Reshaping a nanobody against a Myxococcota glyoxalase-family protein

The surface covered by this nanobody combined a stretch of β-strands, a short helix and neighbouring loops, with aromatic and aliphatic side chains lying among polar ones. It belonged to a glyoxalase/bleomycin resistance protein/dioxygenase from Myxococcota. All structures were computer models, and the effects on binding were predicted from them rather than measured.

Target sequence: MAIKSATPYLVFGGKAEEAIAFYSGALGAKVQTLQRFGDMQPDCPAAIKNWVAHAVIQFDSGATLMLSDGSPEDKPTPGSSTHVALDIDSAAQGKAAFDALSKGGTVSQPLIEAPWGAQFGALQDRYGIRWMFNVAKG

Starting nanobody: EVQLQASGGGLVQAGGSLRLSCAASRSLFSFVLLGWYRQAPGKQRELVASITRFGYKLYPDSVKGRFAISRDNAENTVYLQMNSLKPEDTAVYYCNTWDRQGEEFWGQGTQVTVSS

This is the structural model for those sequences.
Amino acid sequence: MAIKSATPYLVFGGKAEEAIAFYSGALGAKVQTLQRFGDMQPDCPAAIKNWVAHAVIQFDSGATLMLSDGSPEDKPTPGSSTHVALDIDSAAQGKAAFDALSKGGTVSQPLIEAPWGAQFGALQDRYGIRWMFNVAKG
Amino acid sequence: EVQLQASGGGLVQAGGSLRLSCAASRSLFSFVLLGWYRQAPGKQRELVASITRFGYKLYPDSVKGRFAISRDNAENTVYLQMNSLKPEDTAVYYCNTWDRQGEEFWGQGTQVTVSS
Repeated sequence: MAIKSATPYLVFGGKAEEAIAFYSGALGAKVQTLQRFGDMQPDCPAAIKNWVAHAVIQFDSGATLMLSDGSPEDKPTPGSSTHVALDIDSAAQGKAAFDALSKGGTVSQPLIEAPWGAQFGALQDRYGIRWMFNVAKG
Repeated sequence: EVQLQASGGGLVQAGGSLRLSCAASRSLFSFVLLGWYRQAPGKQRELVASITRFGYKLYPDSVKGRFAISRDNAENTVYLQMNSLKPEDTAVYYCNTWDRQGEEFWGQGTQVTVSS
């Protein structure tokens, strides 16, 4: 068996395009792929024309996240057991990203010195996605 | 390259049923959207059913309640169950997919003829 990658796939239930803009601002993410229902099926119902069927956002490092709106019948429920972990190599950028991503959400662990020599923090963003930050001091 | 093999068309009397199959050369999980379209002579190709990777199904009003799309991920096959067929359903039926890179693929058509 050759697993070629493992990538977080986030489901937003209608808010994926808004979330992409939010993550672009907060994390510096760039849109690599964006497939809307209206682009693939121009005569789909107006209510779902802007729903995101599949999207990939990419960081400068080449790391990616995938996202979509799922389906109108699928109401995503934020859980507590899964987090997207970010490893960030700039203290200033890491703090800026943490503060921006936490707007409208809840900080569960403020960024503080961790035993392994980096800063650690955790939050749930305004869409219910949970994040952990490991921010290097350099 | 994605290959799509549509089959199951034929001649059927009004009120009858047919089941179309579309076998894909890749796992259905590699597709964002799978669909069935039809084209009658002199008409534009039109959507008759689609299903997303998450199972969300769309039907135009002209076939809603009569047609059902489904998939078998183990067999990499998409189905169109057509019930209560009418002469106006007569067309060439095509299966279609969109992959995660934004590429669109079409199968060859299968003729469905509904006689009165």

Residues are numbered sequentially along each chain, not by an antibody scheme. At the outset, the binder's CDR1 rested against target Met40, its CDR2 reached from target Tyr9 to the loops carrying Pro45 and Pro72, and its CDR3 met target Gln35, Met40 and His54. Each trial made substitutions in the incumbent, the best design up to that point.

Trial 1. Consider Leu33→Pro in CDR1 with Arg53→His in CDR2. Predicted affinity fell far below that of the starting design, which remained the incumbent. Leu33 had lain against target Met40 and Gln41, while Arg53 only grazed target Tyr9 and His54. The variant could not be placed reliably on the target. Proline may have distorted CDR1, although the histidine could also have contributed.

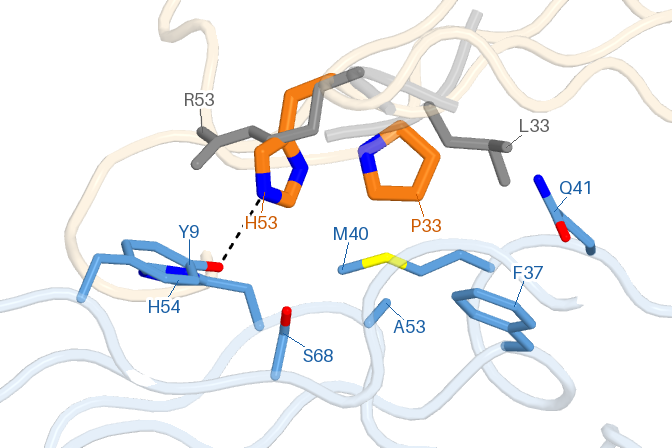
Leu33→Pro and Arg53→His are shown with target Tyr9, Met40, Gln41 and His54, with old side chains in gray, new ones in orange and target residues in blue. Only one of the repeated predictions is pictured each time, with dashes for its possible hydrogen bonds; the text goes by what most predictions agree on, which may be fewer bonds.

Trial 2. Thr52→Ile in CDR2 with Trp98→Phe in CDR3 was expected to lower affinity, and the pair was dropped. Isoleucine kept threonine's contact with target Phe37, and phenylalanine kept tryptophan's with target Met40. Elsewhere, binder Tyr56 lost touch with target Ile48. The smaller ring at 98 may have covered the methionine less well, but the contacts offered no clear explanation.

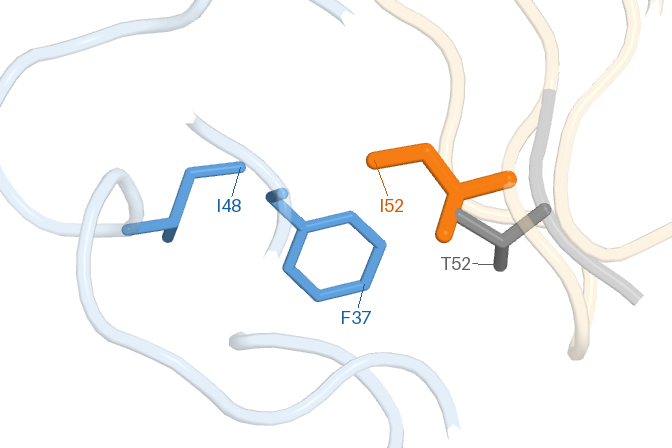
Thr52→Ile is shown with target Phe37 and Ile48.

Trial 3. Put simply, Phe54→Arg and Leu58→Glu, both in CDR2, made the binder stick far less tightly in the prediction. Phe54 had rested on target Tyr9 and Gly70, and Leu58 on target Cys44 and Pro45. No dependable binding mode emerged, plausibly because charged groups are costly to bury against such uncharged patches. Neither substitution was kept.

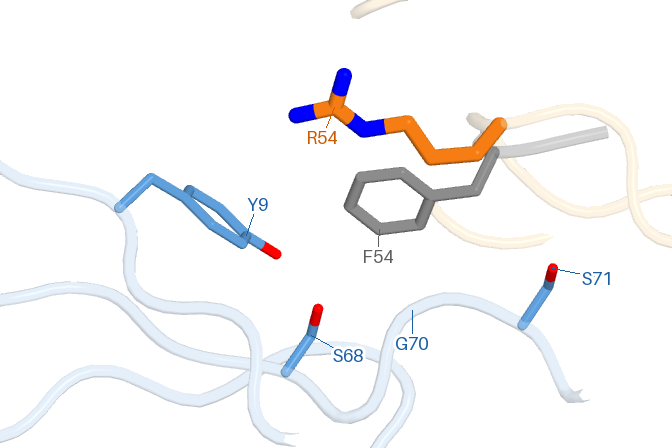
Phe54→Arg, overlaid on the earlier design's pose, is shown with target Tyr9, Ser68, Gly70 and Ser71.

Trial 4. Benchmarked against the incumbent, the variant with Arg53→Met in CDR2 and Gly102→Pro in CDR3 ranked higher for predicted binding and took its place. Met53 settled against target Tyr9, which arginine had only brushed, and Pro102 did likewise at target Gln35. Binder Phe54 also reached target Val11, and binder Trp98 gained a hydrogen bond to the backbone of target Met40. Methionine suits an aromatic neighbour and proline can steady a loop, so either may have helped.

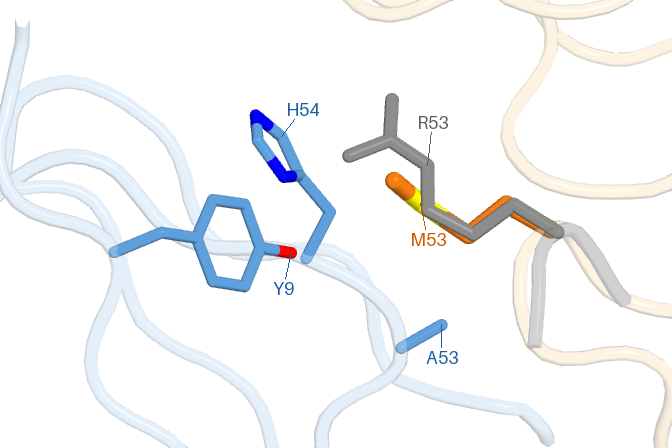
Arg53→Met is shown with target Tyr9, Ala53 and His54.

Trial 5. In terms of predicted binding, Tyr56→Glu in CDR2 with Arg100→Phe in CDR3 was a large step backward, and the incumbent stayed. Tyr56 had spanned target Ile48, Pro72 and Glu73, while Arg100 lay against target His54. The variant's position on the target became uncertain. Glutamate removed a broad ring and probably brought negative charge close to target Glu73, though the effect of Phe100 could not be separated.

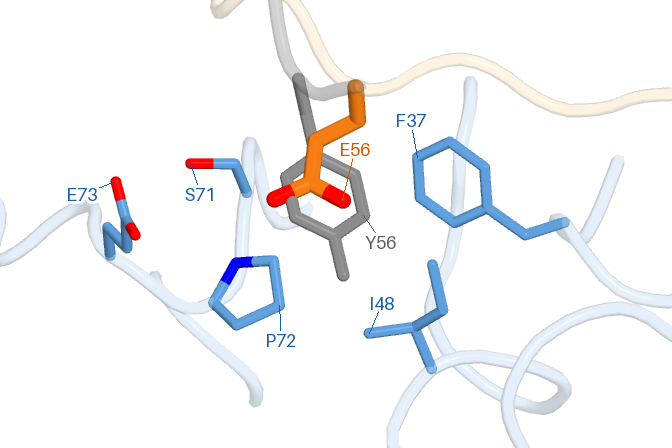
Tyr56→Glu is shown with target Ile48, Pro72 and Glu73.

Trial 6. Consider Phe54→His in CDR2 with Pro102→Leu in CDR3. Computed affinity was lower than the incumbent's, so both were discarded. Histidine retained phenylalanine's contacts with target Tyr9, Ser68 and Gly70 and added a hydrogen bond to Ser68, but it no longer reached Val11. Leu102 still met target Gln35. The new bond apparently did not make up for reduced nonpolar contact, a looser CDR3, or both.

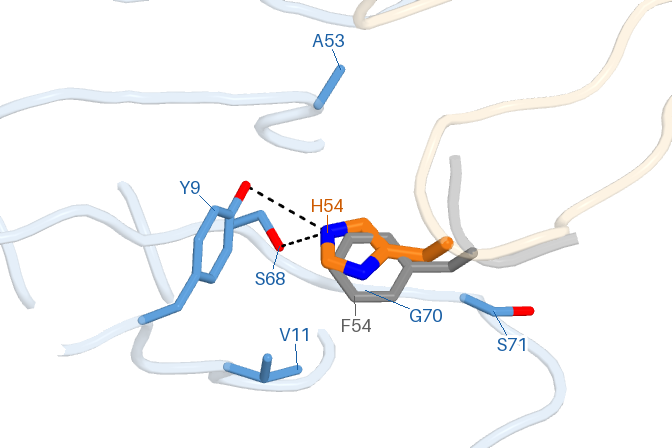
Phe54→His is shown with target Tyr9, Val11, Ser68 and Gly70.

Trial 7. Val32→Tyr in CDR1 with Tyr56→Arg in CDR2 was expected to lower affinity sharply, and went no further. Val32 had nestled among target Met40, Ala53 and His54, where tyrosine may have been too large. Arginine might seem a natural partner for target Glu73, but it replaced the ring that also touched target Ile48 and Pro72. With no trustworthy model of the complex, both explanations remained tentative.

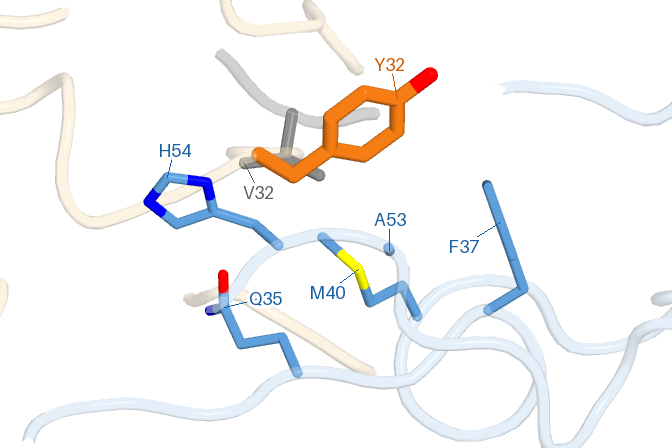
Val32→Tyr is shown with target Met40, Ala53 and His54.

Trial 8. Put simply, Leu33→His in CDR1 and Trp98→Ser in CDR3 left the binder with a far weaker predicted grip, and the incumbent held. Both original side chains had pressed against target Met40, with Leu33 also touching target Gln41 and Trp98 bonding to the methionine's backbone. The variant found no convincing placement. More polar replacements probably stripped away much of the hydrophobic cover around Met40.

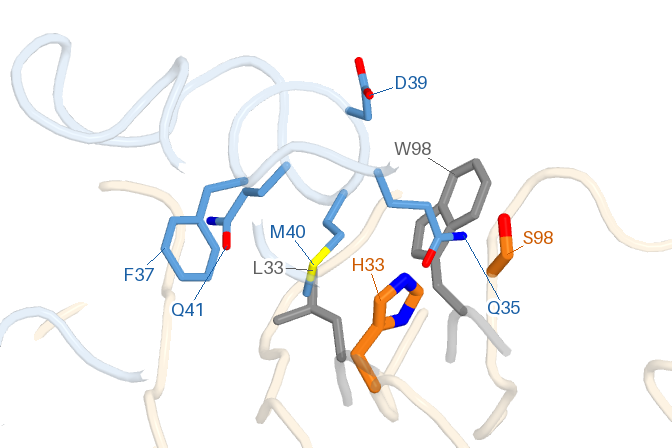
Leu33→His and Trp98→Ser are shown with target Phe37, Met40 and Gln41.

Trial 9. Benchmarked against the incumbent, the CDR2 variant Phe54→Tyr with Tyr56→Leu ranked lower for predicted binding and was set aside. Tyr54 formed hydrogen bonds to target Tyr9 and Ser68 but, like histidine earlier, lost Val11. Leu56 touched target Ser71 and Pro72, giving up Ile48 and Glu73. Binder Leu33 and Leu47 picked up target Phe37 and Asp43, respectively. Those gains seemed insufficient to offset the packing lost at 54 and 56.

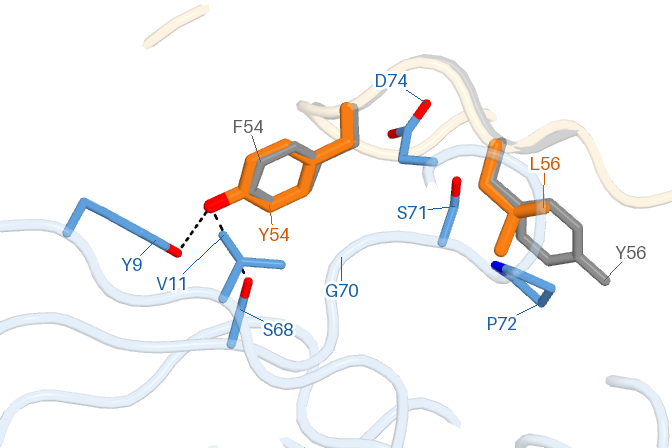
Phe54→Tyr and Tyr56→Leu are shown with target Tyr9, Val11, Ser68, Ser71 and Pro72.

Trial 10. In terms of predicted binding, Leu33→Met in CDR1 with Leu58→Phe in CDR2 was an improvement, and this design became the incumbent. Met33 kept target Met40 and Gln41 and extended to target Phe37. Leu58 had touched only target Pro45 in the previous incumbent, whereas Phe58 also covered Gln41, Cys44 and Ile48. Binder Leu47, in the framework, gained target Asp43. Together, the new nonpolar side chains probably filled the interface more fully.

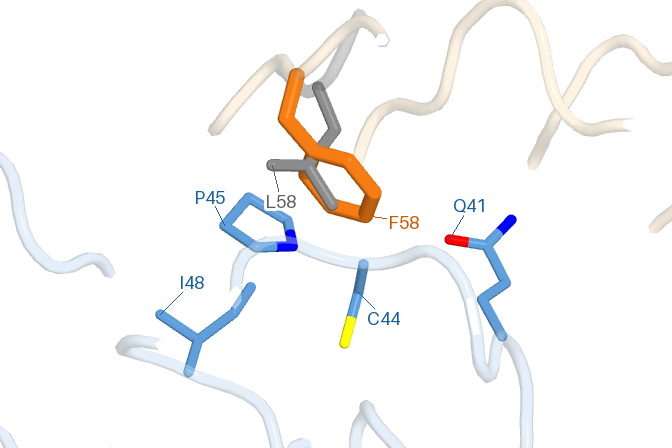
Leu58→Phe is shown with target Gln41, Cys44, Pro45 and Ile48.

Trial 11. Consider Ser50→Ile and Phe58→Met, both in CDR2. Modelled affinity dropped steeply, and the incumbent was retained. Ile50 still touched target Gln41 but could not supply serine's hydrogen bond, while Met58 kept only target Ile48 of phenylalanine's partners. Binder Met33 lost target Phe37, binder Leu47 lost target Asp43, and Trp98's bond to the target backbone disappeared. Crowding the glutamine without satisfying its amide may have unsettled the surrounding interface.

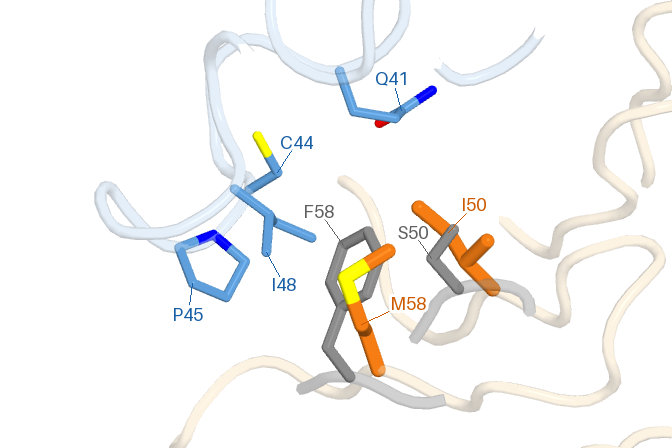
Ser50→Ile and Phe58→Met are shown with target Gln41, Cys44, Pro45 and Ile48.

Trial 12. Gly35→Leu in CDR1 with Tyr56→Glu in CDR2 was expected to weaken binding greatly, and neither was carried forward. Binder Gly35 had sat at the edge of contact with target Gln41, perhaps with little room for a side chain. Glutamate again displaced the ring from target Ile48, Pro72 and Glu73, and again the complex could not be modelled reliably. The repetition cast suspicion on Glu56 without clearing Leu35.

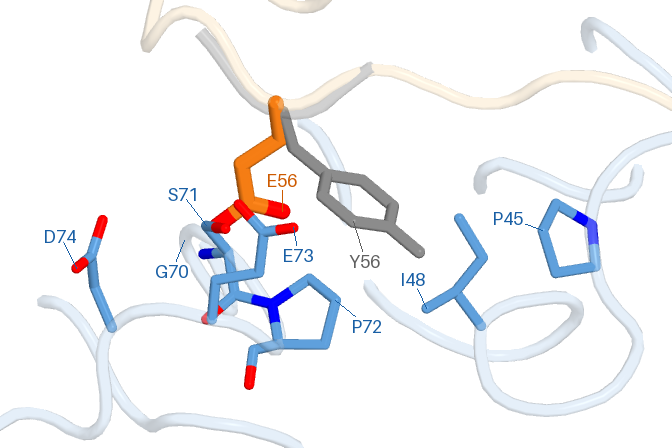
Tyr56→Glu, overlaid on the earlier design's pose, is shown with target Ile48, Pro72, Glu73 and Asp74.

Trial 13. Put simply, Arg100→Leu and Pro102→Gly in CDR3 made the binder stick less tightly in the model, leaving the incumbent in place. Leucine preserved the contact with target His54, but glycine fell back to skimming target Gln35, and binder Phe58 lost target Cys44. As in trial 6, removing proline accompanied a decline, consistent with a role in steadying the loop, though it was never changed alone.

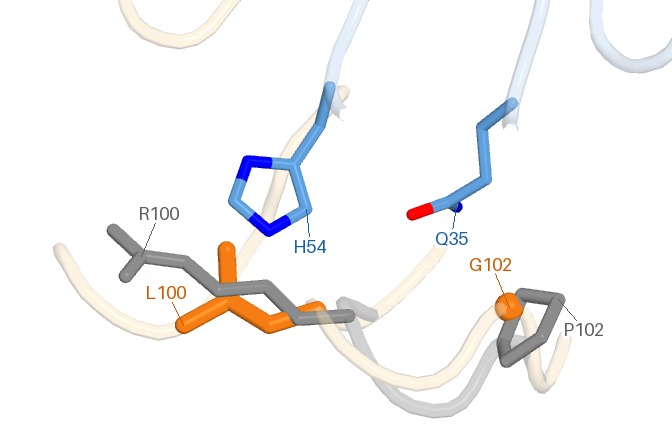
Arg100→Leu and Pro102→Gly are shown with target Gln35 and His54.

Trial 14. Benchmarked against the incumbent, Thr52→Phe with Phe58→Leu in CDR2 ranked higher for predicted binding, and both were adopted. Threonine had touched only target Phe37, while the new ring also reached Met40 and Gln41. The restored Leu58 held target Gln41, Cys44 and Pro45 but released Ile48. Binder Met53 gained target His54 and binder Tyr56 gained target Phe37, while binder Met33 withdrew from Phe37 and Gln41. Phe52 seemed to take over that space, perhaps making a large residue at 58 less useful.

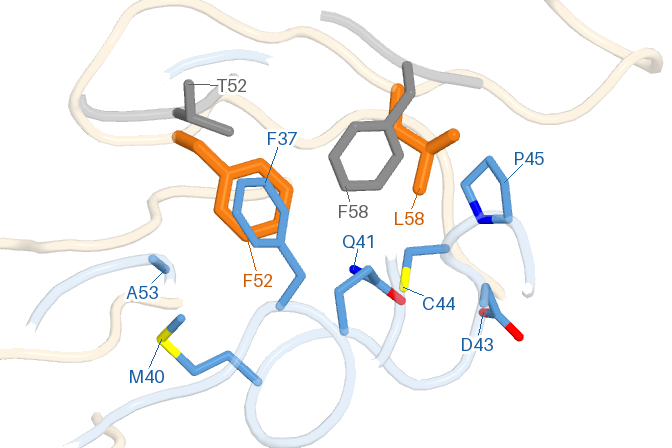
Thr52→Phe and Phe58→Leu are shown with target Phe37, Met40, Gln41, Cys44 and Pro45.

Trial 15. In terms of predicted binding, Phe52→Met with Leu58→Ala in CDR2 was neither a clear gain nor a loss, so the incumbent stood. Met52 reached the same target residues as phenylalanine. Ala58 kept target Gln41 and exchanged Cys44 and Pro45 for Asp43. Binder Tyr56 picked up target Pro45 and a backbone hydrogen bond to Gln41, while framework Tyr37 lost its bond to that glutamine. Binder Leu47 shifted from target Gln41 and Asp43 to Pro42. These rearrangements apparently balanced out.

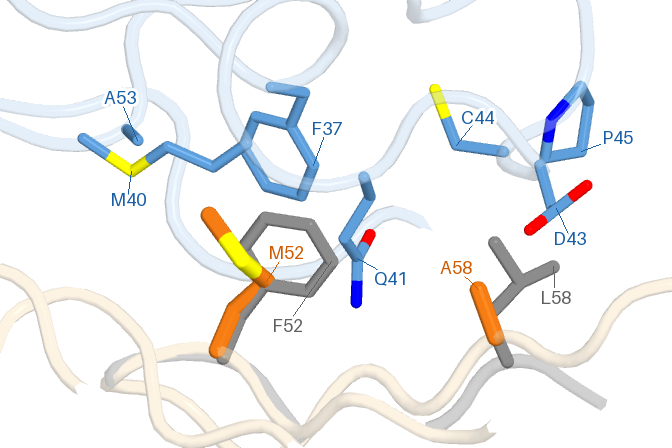
Phe52→Met and Leu58→Ala are shown with target Phe37, Met40, Gln41, Asp43, Cys44 and Pro45.

The best design overall came from trial 14, carrying Leu33→Met, Thr52→Phe, Arg53→Met and Gly102→Pro. Its interface was modelled with confidence, and its predicted binding was far better than that of the start.

Final nanobody: EVQLQASGGGLVQAGGSLRLSCAASRSLFSFVMLGWYRQAPGKQRELVASIFMFGYKLYPDSVKGRFAISRDNAENTVYLQMNSLKPEDTAVYYCNTWDRQPEEFWGQGTQVTVSS

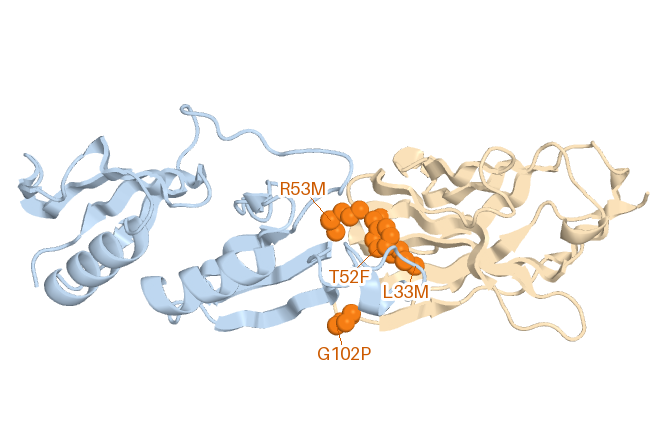
The whole final complex is shown with the target in pale blue, the binder in pale orange and side chains that differ from the start as orange spheres.

For this target, the predictions favored nonpolar cover around its Phe37 and Met40, supplied by binder Val32, Met33, Trp98 and a large side chain at 52, either phenylalanine or, alongside Ala58, methionine. Target Gln41 was best served by hydrogen bonds from binder Ser50 and Tyr37. Binder Met53 and Phe54 suited the patch around target Tyr9, and binder Tyr56 bridged target Phe37, Ile48 and the Pro72 loop. Position 58 accepted nonpolar residues of different sizes, depending on its neighbours. In CDR3, the favored arrangement put Arg100 against target His54, with Pro102 and a backbone hydrogen bond from Asp99 at target Gln35.

Because substitutions came in pairs, the warnings are inferences. The predictions argued against charge at binder positions 54, 56 and 58, extra bulk at 32, 35 and 50, proline or histidine at 33, shrinking Trp98, and trading Phe54's nonpolar contact for hydrogen bonds.